# Minibinder substitutions against ATP synthase subunit delta

The target is ATP synthase subunit delta from Lactobacillaceae.

Target sequence: METGNAELMAIKAVFHNDPSLSMALAGPVLDLKQKDSIINSLIDGATSEYVKNFVKMVYDYGRINDMVAIIDEFGKLYDKKQGIVRASVVTAVPMNDEEKDKLTQTFAQRVGAKTVDLSAKVDSSIIGGAILSSDNVVYDGSVRTKIKEVRKLLS

Starting binder sequence: SMLLEMAMERAKAAIRAADEAERRVDDGDYEAKRRIRKSLIEEFAEILFEFHEIEEAEDAASN

This is the structural model for those sequences.
């Protein structure tokens, strides 16, 4: 099954690297035999039957211009199923490897992920703690934010 | 398999429904056309993911 995902990503890359390809397949310049030859060549390298059927169907039904967008949307569902969560973290000082591993593990537990792809940045203006961001959700455990919250209660 | 055939028929139906919906929309109503296209992309991707899960289950059963 990883084969089918990899084959879809390869097909996406072909259209991404040659933007004129979808214009040619959708447009009036090439005849049907020429278009069929291109499509057959594209799927000939795939072993997954569902990938071949998908590509052929998108082409046959005149939706080749939607190919990349459909594969992109599939990739989001694939990542979700695999339990991959992509996150960034900001800390006031650099984390060592042990701290990074522990934070990664703790966040994976909190969000129910199998794997967290964590990128780290340093920003001393948060004073201490960490700010984690994943999708449009932010977990702000910074000292800066706690100071703001205390000031609000005292005002 | 029967599950794969059902998923293929759902995909064809989704495309046909989008084509028909687009034909009913005024040529200048680009917002409606965009909504139809977005809906098709999302639905087709879900069907394609179902293909992935069916084939994965069949491969596991074969091993």
């Amino acid at each position: 099954m990883e084969t089918g995902n990899a084959e879809l990503m390869a097909i996406k890359a072909v259209f991404h690297n040659d933007p004129s390809l979808s214009m040619a397949l959708a447009g009036p310049v090439l005849d049907l035999k020429q278009k069929d030859s291109i499509i057959n060549s594209l799927i000939d390298g795939a072993t997954s039957e569902y990938v071949k059927n998908f590509v052929k169907m998108v082409y046959d039904y005149g939706r080749i211009n939607d190919m990349v967008a459909i594969i992109d949307e599939f990739g989001k569902l694939y990542d979700k199923k695999q339990g991959i969560v992509r996150a960034s973290v900001v800390t006031a000082v650099p984390m060592n490897d042990e701290e990074k591993d522990k934070l990664t593990q703790t966040f994976a537990q909190r969000v129910g992920a199998k794997t967290v792809d964590l990128s780290a940045k340093v920003d001393s203006s948060i004073i201490g703690g960490a700010i984690l961001s994943s999708d449009n959700v932010v977990y702000d455990g910074s000292v800066r934010t706690k100071i703001k919250e205390v000031r609000k209660l005292l005002s | 398999s029967m599950l794969l055939e059902m998923a293929m028929e759902r995909a064809k139906a989704a495309i046909r429904a989008a084509d028909e919906a687009e034909r009913r929309v005024d040529d200048g109503d680009y917002e409606a056309k965009r909504r139809i296209r977005k809906s098709l992309i999302e639905e087709f991707a879900e069907i394609l993911f179902e293909f992935h899960e069916i084939e994965e289950a069949e491969d596991a059963a074969s091993n």

All structures and outcomes here come from computational predictions of the binding interface, not from measurements.

## 1. I41->Y

Put simply, I41->Y in the binder's second helix is predicted to make it hold the target less tightly. Isoleucine rests against the target's A69 and I70. Tyrosine keeps those contacts and also touches and hydrogen-bonds to target D66. Elsewhere, however, binder R37 and E53 lose their salt bridges to target D66 and K81, and binder H52 leaves target F74. The bulky ring may shift how the helix sits, costing more than a hydrogen bond repays. I41 stays.

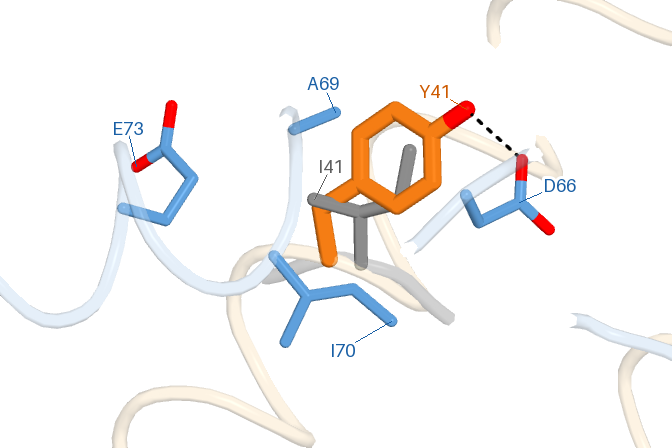
I41->Y near target D66, A69, I70 and E73, with the old side chain in gray, the new one in orange and target residues in blue. The close-ups each come from a single predicted structure, whose polar contacts are dashed; some don't hold up in repeat predictions, and the text doesn't count them.

## 2. F51->M

The predicted outcome of F51->M, farther along the second helix, is a large gain in binding over the starting design. Phenylalanine meets only Y50 on the target, whereas methionine reaches both Y50 and F54. A flexible hydrophobic chain probably fits against these aromatic residues better than a rigid ring does. Binder E42 also ceases to lie near the like-charged target E73, which may help, while binder A11 and F44 lose touch with target M57 and V58, respectively. M51 is carried forward.

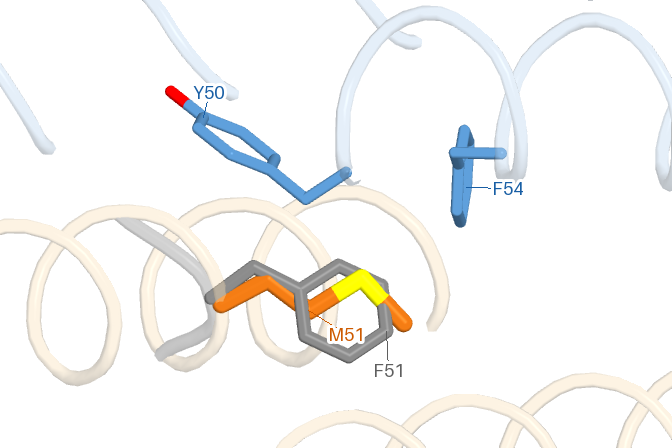
F51->M beside target Y50 and F54.

## 3. K38->R

With K38->R in the second helix, computed binding holds steady against the best design so far. Lysine has no lasting contact with the target, while arginine forms a salt bridge with its E73. Binder E42 also comes close to that glutamate again, so repulsion may offset the new attraction. The substitution is not kept.

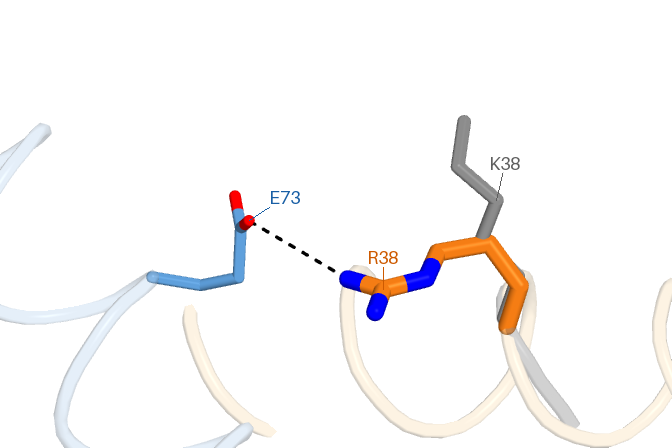
K38->R with target E73.

## 4. E46->H

The binding prediction for E46->H, also in the second helix, is no change. Glutamate only grazes target L77, whereas histidine settles against it, and binder E56 gains a hydrogen bond to the backbone of target M1. The contacts do not explain why these additions bring no benefit. E46 stays.

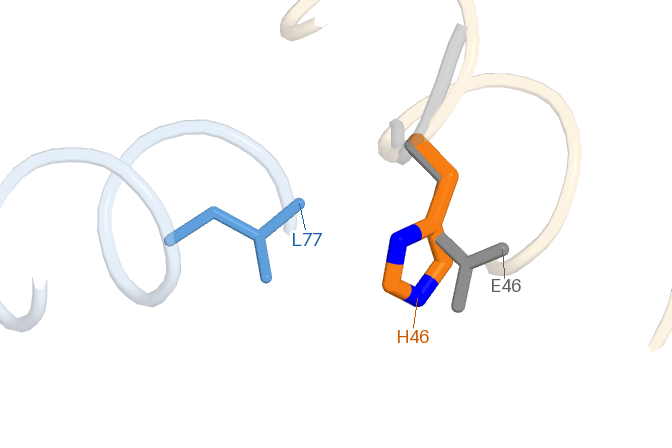
E46->H next to target L77.

## 5. F44->L

F44->L, when placed in the best design so far, shifts predicted binding favorably. From the second helix, phenylalanine spans the target's F54, M57 and I70. Leucine touches only I70, and binder E42 ends up near target E73, so the contacts alone do not account for the gain. One possibility is that a smaller hydrophobic side chain lets the helix sit with less strain. L44 is carried forward alongside M51.

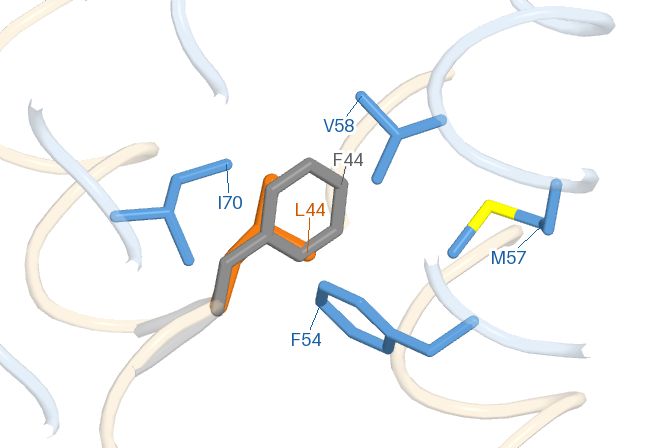
F44->L among target F54, M57, V58 and I70.

## 6. E42->D

With E42->D, the binder is expected to stick to the target much as before. This second-helix side chain becomes shorter but keeps its negative charge, and it remains close to target E73. Any repulsion presumably persists, so the mutant says little about removing the charge. E42 stays.

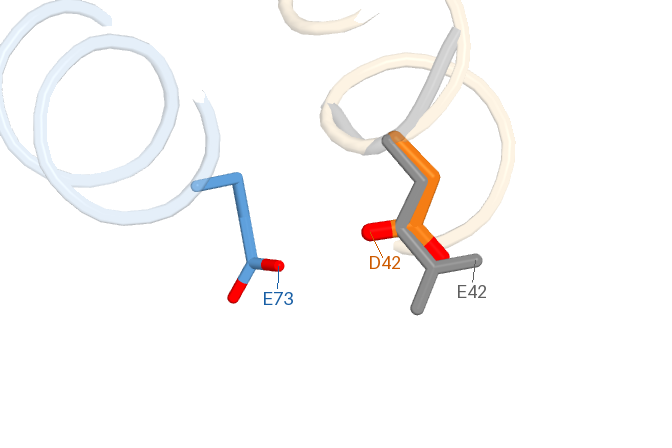
E42->D near target E73.

## 7. D59->K

The modelled outcome of D59->K, near the end of the second helix, is no real change in binding. Neither side chain engages the target consistently, which probably explains why reversing the charge matters so little. Binder H52 and E56 pick up contacts with target E2, without evident benefit. D59 is retained.

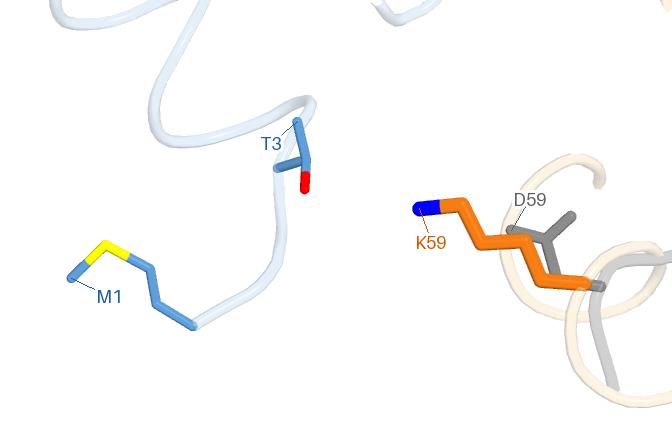
D59->K with target M1 and T3.

## 8. M8->L

For M8->L in the binder's first helix, predicted binding stays level with the best design so far. Methionine lies against target N53, F54 and M57. Leucine keeps N53 and M57 but misses F54, and binder M51 loses its F54 contact too. This suggests that touching F54 is not the whole reason for methionine's advantage at position 51. M8 stays.

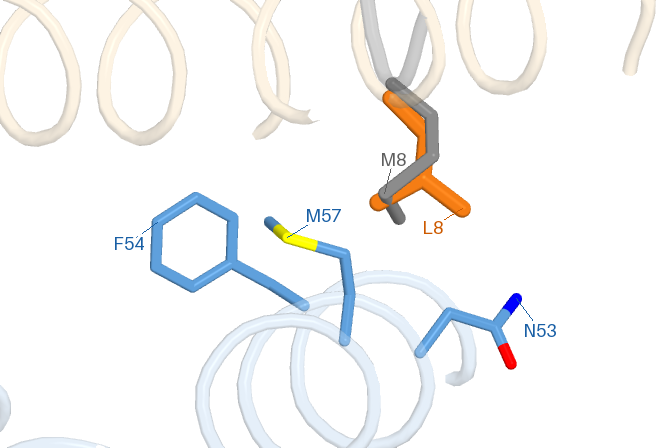
M8->L beside target N53, F54 and M57.

## 9. K12->L

The computed verdict on K12->L, in the first helix, is unchanged binding. Lysine leans on target M57 and Y61, probably through the hydrocarbon part of its side chain. Leucine retains only Y61, while binder E42 is no longer close to target E73. These changes may cancel, or each may be minor. K12 is kept.

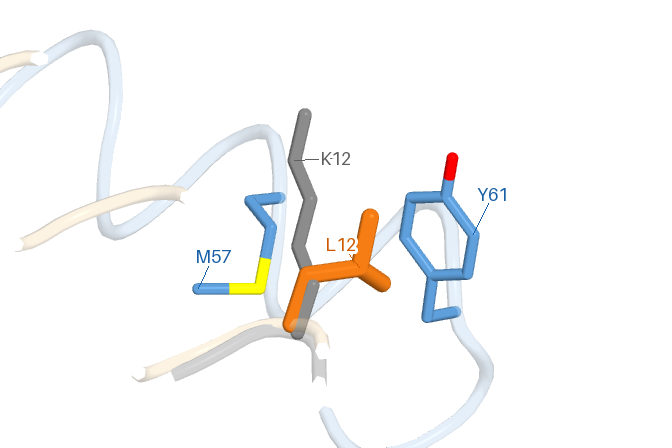
K12->L near target M57 and Y61.

## 10. E53->A

E53->A, introduced into the second helix, leaves predicted binding where it was. Glutamate forms a salt bridge with target K81, whereas alanine has no regular partner, and binder H52 also loses contact with target Y78. The charge pair seems to contribute little, as is common where water competes for charged groups. E53 stays.

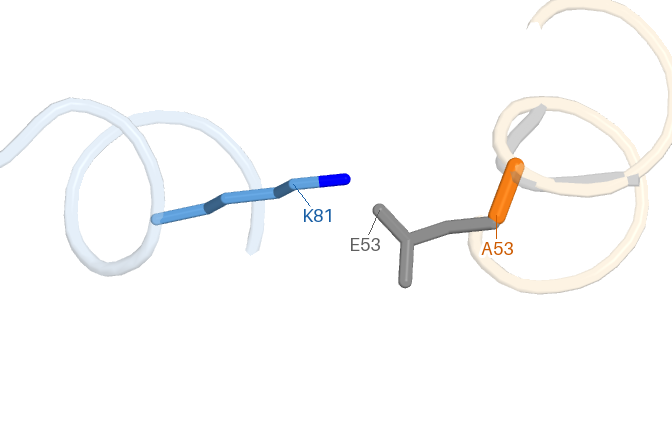
E53->A with target K81.

## 11. R16->Y

In short, R16->Y is predicted to leave the binder's grip on the target as it is. In the best design so far, this first-helix arginine only brushes target Y61, and tyrosine makes no persistent contact at all. There appears to be little to lose here, and the substitution is set aside.

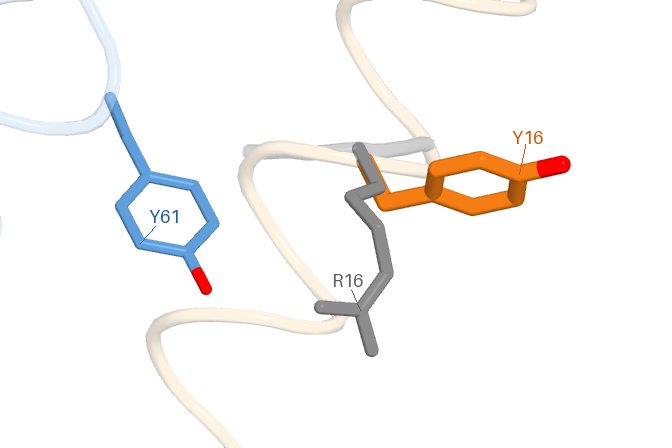
R16->Y near target Y61.

## 12. R37->L

The expected result of R37->L in the second helix is essentially the same binding. Arginine lies against target D66 and forms a salt bridge with it, while leucine only skims target R63 and D66. Binder I41 also loses D66, but binder E42 and A45 gain contacts with target E73 and F74, respectively. Packing farther along the helix may make up for the missing salt bridge. R37 stays.

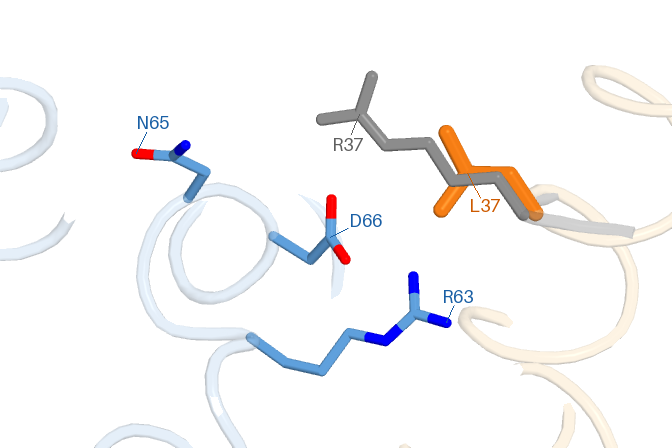
R37->L beside target R63, N65 and D66.

## 13. E43->R

With E43->R, modelled binding holds steady relative to the best design so far. Although its neighbors in the second helix meet the target, position 43 makes no sustained contact as either glutamate or arginine. Its charge therefore seems unimportant to the interface, and E43 is retained.

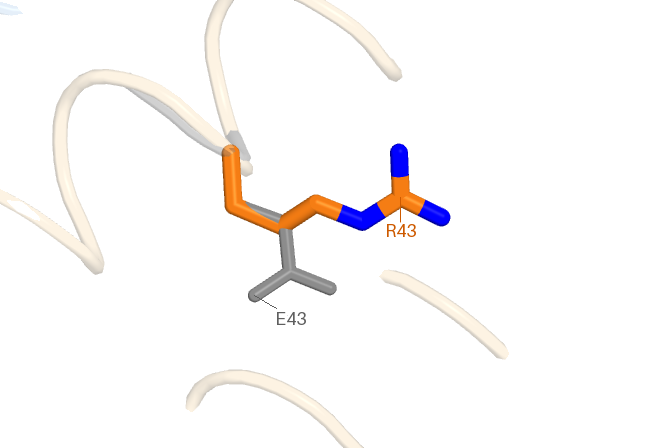
E43->R, with no target residue close enough to be drawn.

## 14. E22->R

The prediction for E22->R in the first helix is no change in binding. Glutamate pairs with the positive charge of target R63, and arginine gives up that salt bridge without finding another partner. Binder D19 also pairs with R63, which may make E22 dispensable. The substitution is not carried forward.

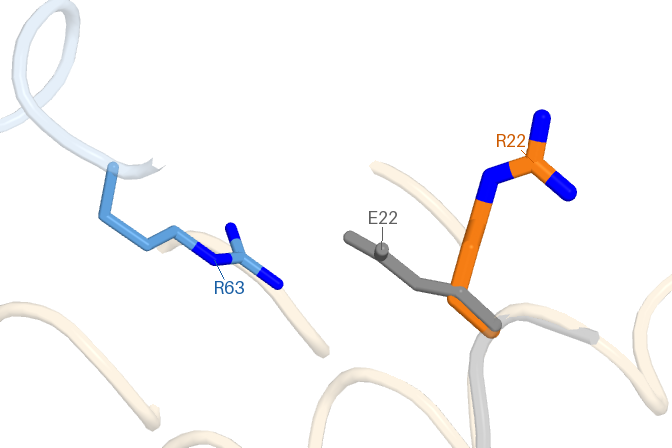
E22->R with target R63.

## 15. Y30->L

Placed in the best design so far, Y30->L leaves computed binding about where it was. This position lies early in the second helix, and neither the aromatic nor the aliphatic side chain keeps in contact with the target, which fits the neutral result. Y30 stays.

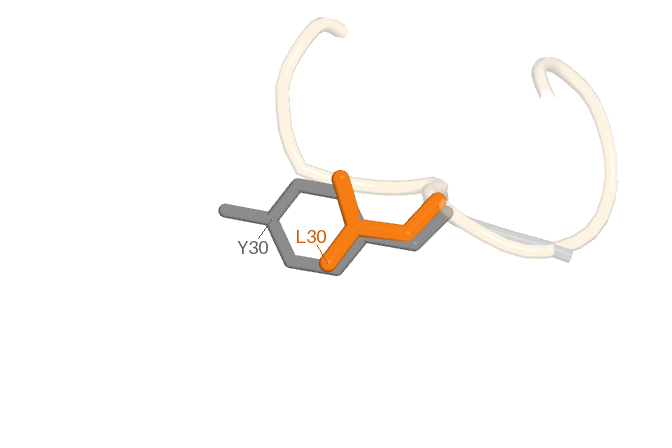
Y30->L, with no target residue near enough to show.

## 16. A45->N

A45->N is predicted to make the binder stick to the target far less tightly. Alanine, in the middle of the second helix, tucks against target I70 and E73. Asparagine keeps E73 and hydrogen-bonds to the backbone of target F74, but loses I70. Fitting a larger, polar group into a close-packed spot probably costs much more than that bond returns, even though binder E42 no longer sits near the like charge of target E73. A45 stays.

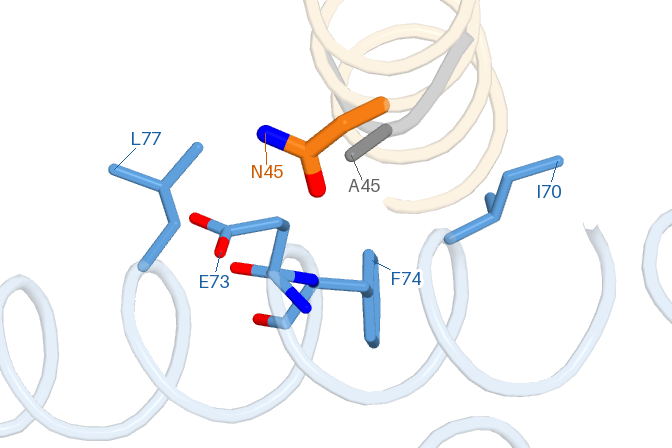
A45->N among target I70, E73, F74 and L77.

## 17. A45->G

The predicted outcome of A45->G is no real change in binding. In place of alanine's packing against target I70 and E73, glycine makes only glancing contact with I70, E73, F74 and L77, while binder E42 comes to rest on target E73. Together with the asparagine mutant, this suggests that staying small matters more here than the contacts of alanine's methyl group. A45 is retained.

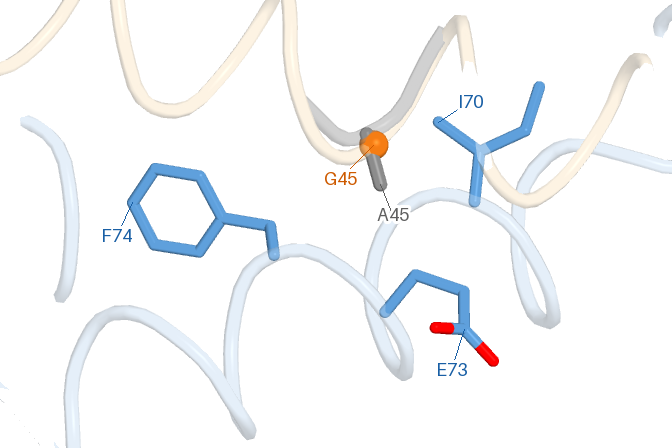
A45->G beside target I70, E73 and F74.

## The resulting design

The best design overall carries F51->M and F44->L, and its predicted binding is far better than that of the starting binder. Its interface is modelled with confidence.

Final binder sequence: SMLLEMAMERAKAAIRAADEAERRVDDGDYEAKRRIRKSLIEELAEILFEMHEIEEAEDAASN

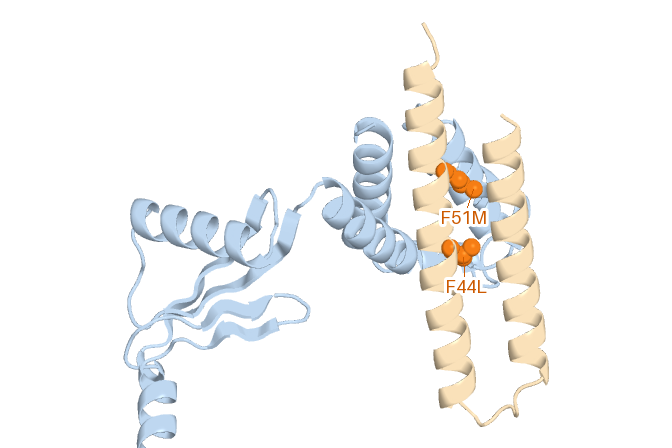
The whole final complex, with the target in pale blue, the binder in pale orange and the side chains from F44->L and F51->M as orange spheres.

## What this target wants from a binder

The predictions favor a largely hydrophobic face on the binder's second helix. Binder I41, L44 and A45 gather around target I70, while binder L48, F49, M51 and H52 cover the aromatic patch of target Y50, F54, F74 and Y78. From the first helix, M8, K12 and I15 cover the area around target M57 and Y61. The roles of I15, L48, F49 and H52 rest on modelled contacts alone, since no mutant alters them.

Fit appears to count for more than bulk. Methionine is strongly favored over phenylalanine at binder position 51, leucine over phenylalanine at 44, and isoleucine over tyrosine at 41. Position 45 calls for a very small residue, alanine or glycine, while positions 8 and 12 tolerate leucine.

Salt bridges from binder E22, R37 and E53 can each be given up singly at little predicted cost, and adding one at position 38 brings no clear gain. The predictions argue for avoiding the aromatic rings tried at 41, 44 and 51 and a larger polar side chain at 45, even when the bigger residue offers a new hydrogen bond.